# Recognition of an AsnC family protein by a minibinder

The surface covered by this 81-residue minibinder was a patchwork of strands, loops and flanking helices on an AsnC family protein from Jannaschia. It offered exposed backbone, charged groups and nonpolar side chains. All structures and binding outcomes described here were computed; none was measured.

Target sequence: MNCVFVQIRCKPATAYKVAEAIALREIHSELYSTSGEYDLLVKLYIPKDKDVGLYINDNLLDIEGIERTLTTLTFRTF

Starting binder: SRLSKAEAREAIKRAFRKKGLDPSRYAYAPYEDEIYVYSRSDPDEEVDLTEADFGDLAAPFELLSDEEKEDGVSVLIVRLR

In silico complex, binder last:
Amino acid sequence: MNCVFVQIRCKPATAYKVAEAIALREIHSELYSTSGEYDLLVKLYIPKDKDVGLYINDNLLDIEGIERTLTTLTFRTF
Amino acid sequence: SRLSKAEAREAIKRAFRKKGLDPSRYAYAPYEDEIYVYSRSDPDEEVDLTEADFGDLAAPFELLSDEEKEDGVSVLIVRLR
Repeated sequence: MNCVFVQIRCKPATAYKVAEAIALREIHSELYSTSGEYDLLVKLYIPKDKDVGLYINDNLLDIEGIERTLTTLTFRTF
Repeated sequence: SRLSKAEAREAIKRAFRKKGLDPSRYAYAPYEDEIYVYSRSDPDEEVDLTEADFGDLAAPFELLSDEEKEDGVSVLIVRLR
């Protein structure tokens, strides 16, 4: 499985609703609220044979309140 | 009848509880007709569920008996029938 991070920017006053919706799906390894340009950081493990973009679209982007995402693939841990 | 992914996730959680394991320690990632179950805090931890842990509820599931390890992540794959 590949480790993937998704930063999520939420519409005003929606970050906690979006975080709750993600948490209830129970698909994540880790979920954090963050400072800066984005509001949430999600850590996922995705099978190597699956399309990351399609997975995120199907399982995250249908949540109301999400304005923008930035997906970061990882290649190795130290 | 065929279970939804949400019903399947709840059946997996019940199997964990019946075995004395905490379901909140695991993630339940849906992919098509499968659910990938892995430890959220310890990617090397094996998911300790077998068909017997589901009891009568095993009939709508196919458990892939071999947990595939990919880059140090142990996973149980639950296929819906």

Initially, the binder's first strand lay against target E26 and I27, while R9 and K13 of its first helix formed salt bridges with E26. Its second strand and a later loop covered target M1 and Y45.

Each step mutated the incumbent, the best design so far, and was judged against it. Mutated residues always belong to the binder, and their contact partners to the target.

## Step 1: Y36W, Y38T and D71Y

On the second strand, Y36 touched target P47, while Y38 met M1, S29, Y45 and the I27 backbone. Loop residue D71 paired with K48. The mutations were predicted to impair binding. W36 kept P47 and Y71 reached N2, but T38 had no stable partner, suggesting that threonine was too small to replace the ring.

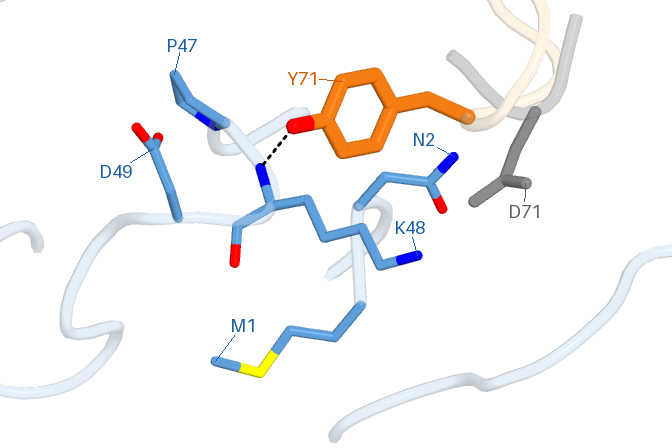
D71Y near target M1, N2 and K48, with the old side chain gray, the new one orange and target residues blue. Only one of the repeated predictions is pictured each time, with dashes for its possible hydrogen bonds; some don't hold up in repeat predictions, and the text doesn't count them.

## Step 2: A29V and E51D

First-strand A29 grazed target I27 and Y55; loop residue E51 had no lasting contact. Predicted affinity was essentially unchanged, and the incumbent stayed. The larger V29 rested against Y55, a gain perhaps offset by losses elsewhere, including the salt bridge to target K48.

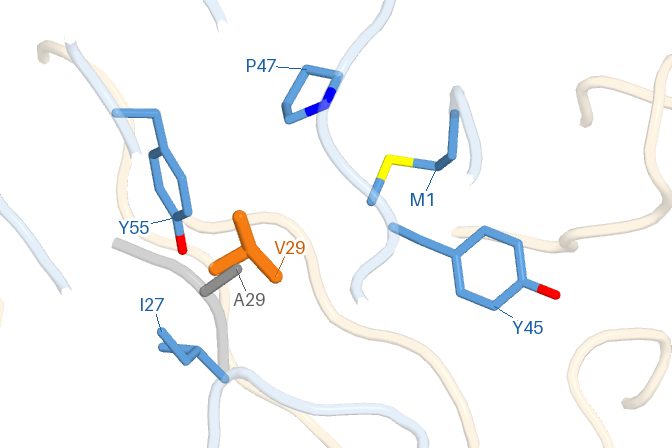
A29V beside target I27 and Y55.

## Step 3: Y28F, Y31R and A52S

In the first strand, Y28 shared a backbone hydrogen bond with target E26, and Y31 lay against I46, P47, K50 and Y55. Loop residue A52 had no partner. The modelled interface deteriorated. F28 kept the backbone bond and S52 stayed unengaged. R31 paired with D49 but left I46, K50 and Y55, probably a poor trade for aromatic packing.

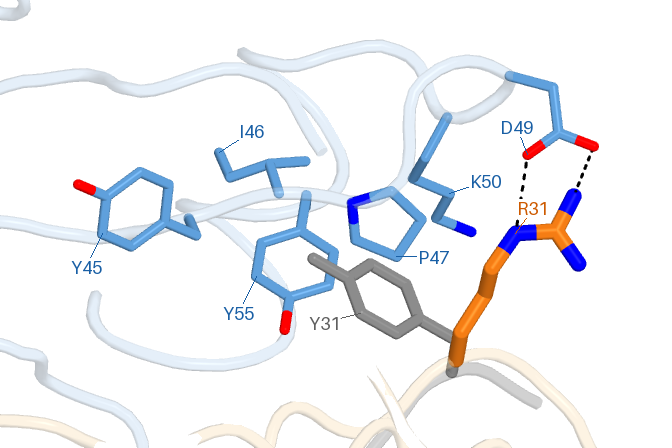
Y31R among target P47, D49, K50 and Y55.

## Step 4: Y31F and V73T

Y31 occupied the patch around target Y55, and loop residue V73 covered M1 and Y45. This variant was expected to be a stronger binder and became the incumbent. F31 retained K50 and Y55, binder A29 settled against Y55, and T73 disengaged. A less polar ring may suit the patch, though the contacts do not clearly explain the gain.

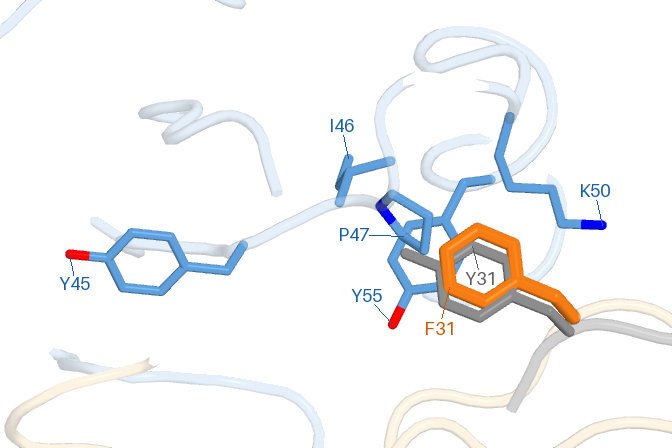
Y31F beside target K50 and Y55.

## Step 5: A27S, Y38F and T73V

First-strand A27 touched target I27, Y38 hydrogen-bonded to the I27 and Y45 backbones, and T73 lacked a partner. Predicted affinity was higher, and all three mutations were carried forward. S27 bonded to the E26 and H28 backbones, F38 lay against H28, S29 and Y45, and the restored V73 regained Y45. Serine's small hydroxyl plausibly suited the exposed backbone, although its contribution was not isolated.

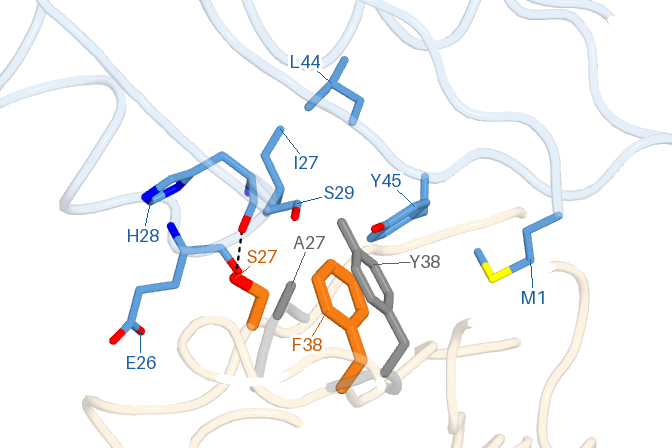
Y38F and A27S with target E26, I27, H28, S29 and Y45.

## Step 6: E32D and R40K

In the binder's loops, E32 paired with target K50 and R40 leaned on H28 and S29. Although both charges were conserved, predicted affinity was lower. D32 kept its salt bridge, but K40 held only S29. Arginine's flat guanidinium group may fit against histidine better than lysine's amine does.

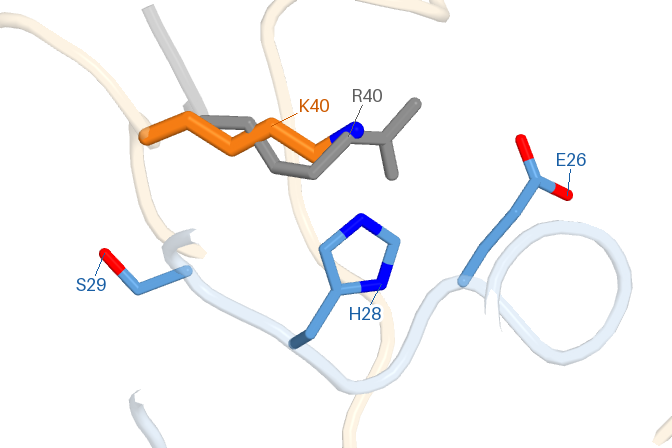
R40K near target H28 and S29.

## Step 7: Y26R and D71L

First-strand Y26 brushed target E26, while D71 bonded to the M1 backbone and paired with K48. A weaker binder was expected. R26 found no partner, and L71 merely rested on M1. Binder S27 also lost its bonds to the target backbone, so the new packing probably failed to repay the polar losses.

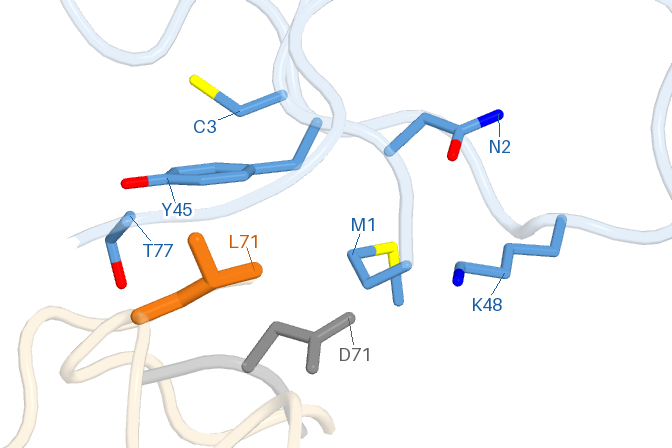
D71L near target M1 and K48.

## Step 8: F31R and E32G

F31 covered target I46, P47, K50 and Y55, with E32 attracting K50 alongside. The modelled interface deteriorated sharply. R31 again turned to P47 and D49, and G32 made no stable contact. One new charge pair apparently could not replace both the ring and the neighboring salt bridge.

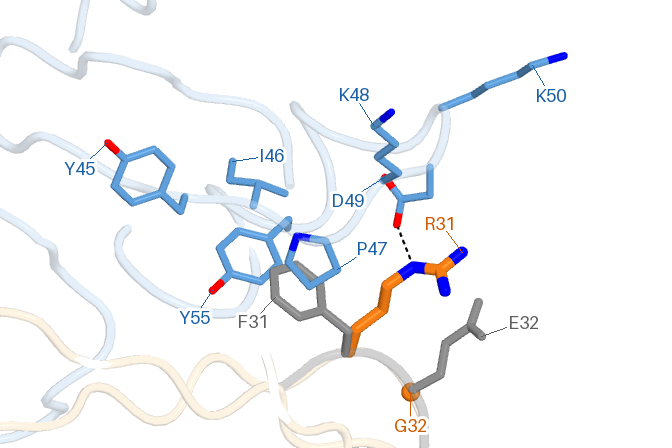
F31R and E32G with target P47, D49, K50 and Y55.

## Step 9: R9E and F31M

In this incumbent, R9 only skimmed target L24, R25 and E26, while F31 sat on the Y55 patch. Predicted affinity was far lower. The binder could not be placed reliably, leaving its contacts unknown. Repulsion between E9 and target E26, and loss of the rigid ring, were both possible causes.

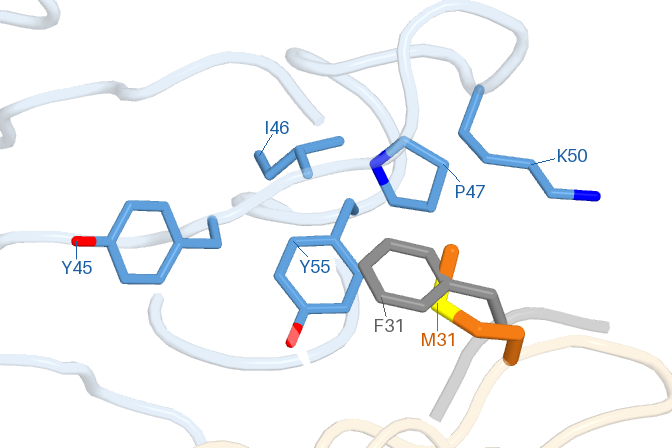
F31M near target I46, P47, K50 and Y55, with the variant laid onto the earlier design's pose.

## Step 10: P30A and D71E

First-strand P30 lightly touched target I27, Y55 and N59; D71 engaged M1 and K48. The pair was predicted to impair binding severely. The A30 backbone bonded to N59, but E71 touched K48 without a salt bridge, and binder E32 lost its bridge to K50. Proline may have helped hold the strand in shape.

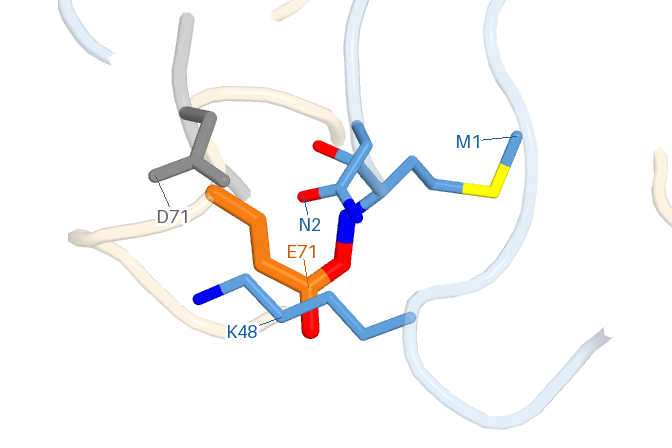
D71E beside target M1, N2 and K48.

## Step 11: R9H, P43M and D71W

R9 lay near target E26, loop residue P43 touched Y45, and D71 held M1 and K48. The variant was expected to be a much weaker binder. H9 hydrogen-bonded to E26, and W71 spread over M1, C3, Y45 and T77, but M43 disengaged. Losing arginine's charge or proline's packing may have outweighed what the indole added.

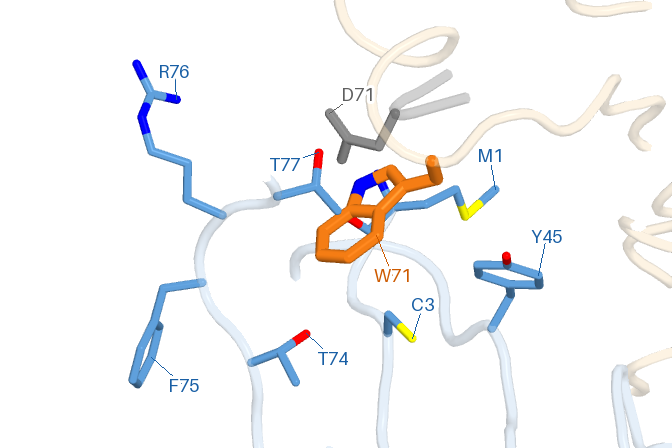
D71W among target M1, C3, Y45 and T77.

## Step 12: E70D and D71Y

Both loop residues bonded to the backbone of target M1, and D71 also paired with K48. The modelled interface improved, giving a new incumbent. Y71 nestled among M1, N2, C3, R76 and T77, hydrogen-bonding to T74 and the R76 backbone. Binder D70 and E68 took over K48. The loop apparently gained an aromatic anchor while preserving charge pairing. Step 1 had included the same tyrosine, but with different accompanying mutations it reached only N2.

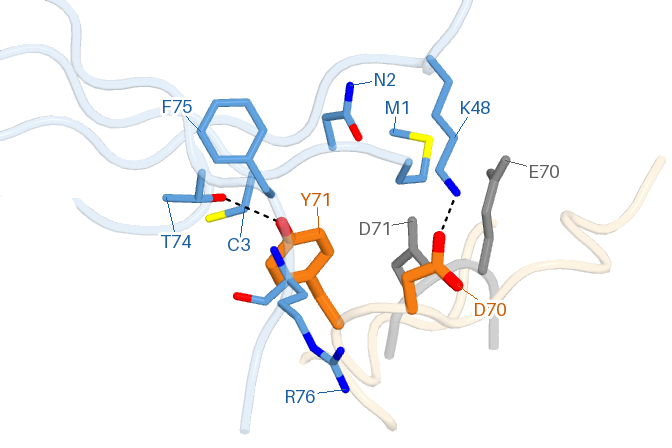
D71Y and E70D with target M1, N2, C3, K48, T74 and R76.

## Step 13: R40K and Y71A

R40 lay on target H28 and S29, while Y71 contacted both ends of the target chain. Predicted affinity fell steeply. K40 scarcely reached its partners, and A71 touched M1, N2 and Y45 but nothing from T74 to T77. A methyl group was probably too short to span the site.

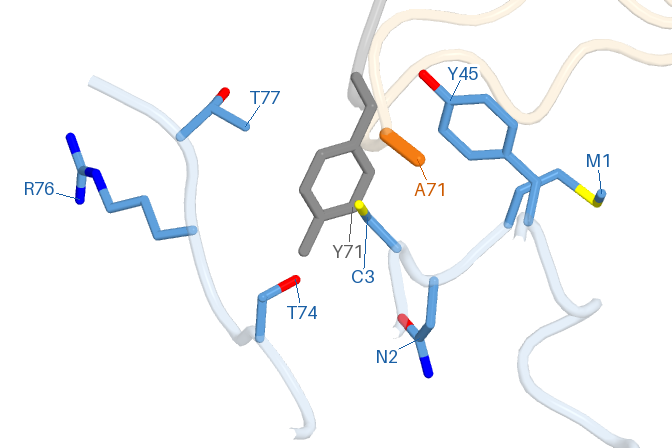
Y71A near target M1, N2, Y45 and T74.

## Step 14: Y28F and Y71R

Y28 met target E26 through both packing and a backbone bond; Y71 bridged the target's termini. These mutations were predicted to impair binding greatly. The binder shifted, F28 kept only the backbone bond, and R71 found no stable partner. A positive charge may be unwelcome near target K48 and R76.

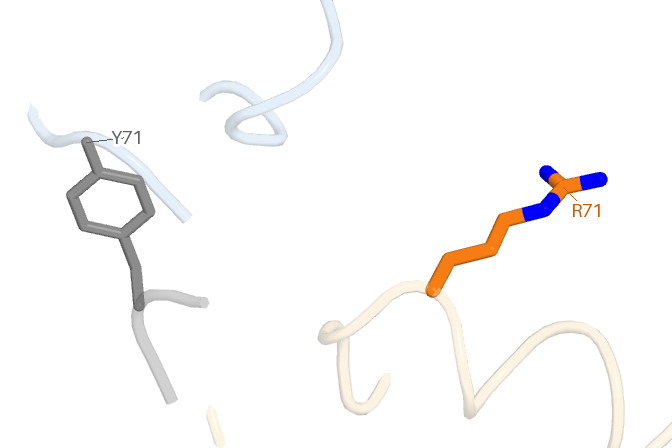
Y71R with the old binder laid onto the new pose and no target residue close enough to draw.

## Step 15: R9M and F31Y

R9 now bonded to the backbone of target L24 and paired with E26, while F31 covered the Y55 patch. A far weaker binder was expected, and no dependable arrangement of the complex emerged. Methionine cannot supply arginine's polar bonds, a plausible cost, but its effect could not be separated from that of the added hydroxyl.

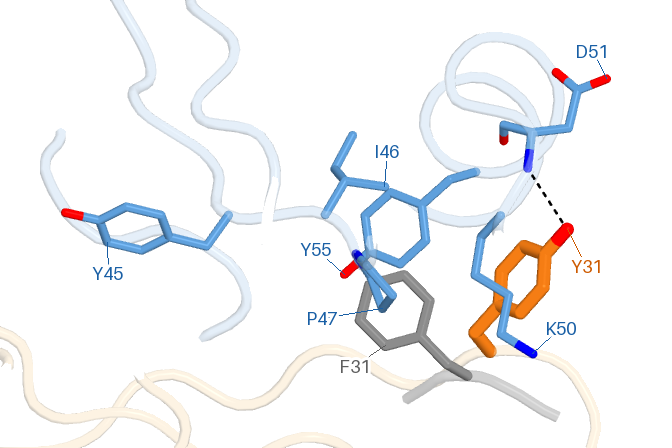
F31Y with target I46, P47, K50 and Y55.

## Step 16: F31Y and Y71G

F31 touched target I46, P47, K50 and Y55, and Y71 rested between the termini. Predicted affinity was much lower. Y31 kept only K50 and Y55, G71 disengaged, and binder F38 left H28 and S29. Removing the loop's ring and adding flexibility probably loosened the wider interface.

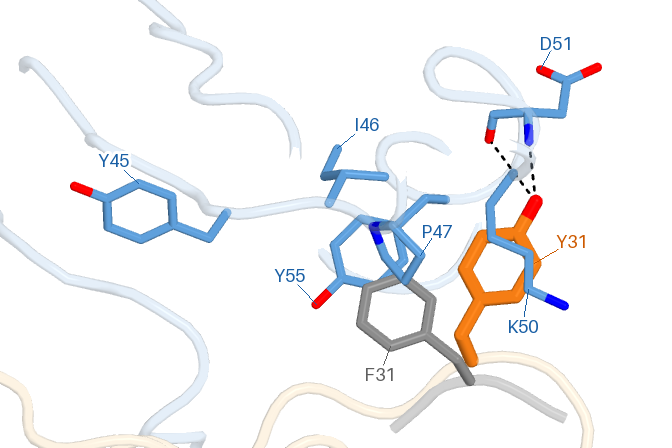
F31Y beside target K50 and Y55.

## What the target wants from a binder

The best design came from step 12 and was expected to be a far stronger binder than the start, with a confidently predicted interface. It carried A27S, Y31F, Y38F, E70D and D71Y.

Final binder: SRLSKAEAREAIKRAFRKKGLDPSRYSYAPFEDEIYVFSRSDPDEEVDLTEADFGDLAAPFELLSDEEKDYGVSVLIVRLR

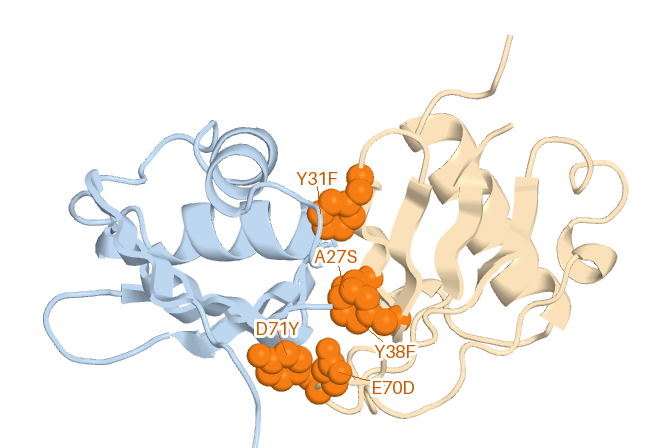
The final complex, with the target pale blue, the binder pale orange and side chains that differ from the start as orange spheres.

Because mutations always came in groups, individual preferences remain inferences. The predictions favored three aromatic anchors on the binder: phenylalanine at 31 against target I46, P47, K50 and Y55; phenylalanine at 38 against H28, S29 and Y45; and tyrosine at 71, packing and hydrogen-bonding between the target's termini.

Around these, they favored serine at 27 and the backbone of 28 for the target's exposed main chain, arginine at 40 beside H28, and Y36 and V73 over target M1. Charges were complementary: binder R9 and K13 faced E26, binder E32 faced K50, and binder E68 and D70 faced K48.

The predictions disfavored variants that replaced R9, P30 or R40, put threonine at 38, placed arginine at 31 or 71, or cut Y71 down to alanine or glycine. New contacts seldom compensated for disturbing an established anchor.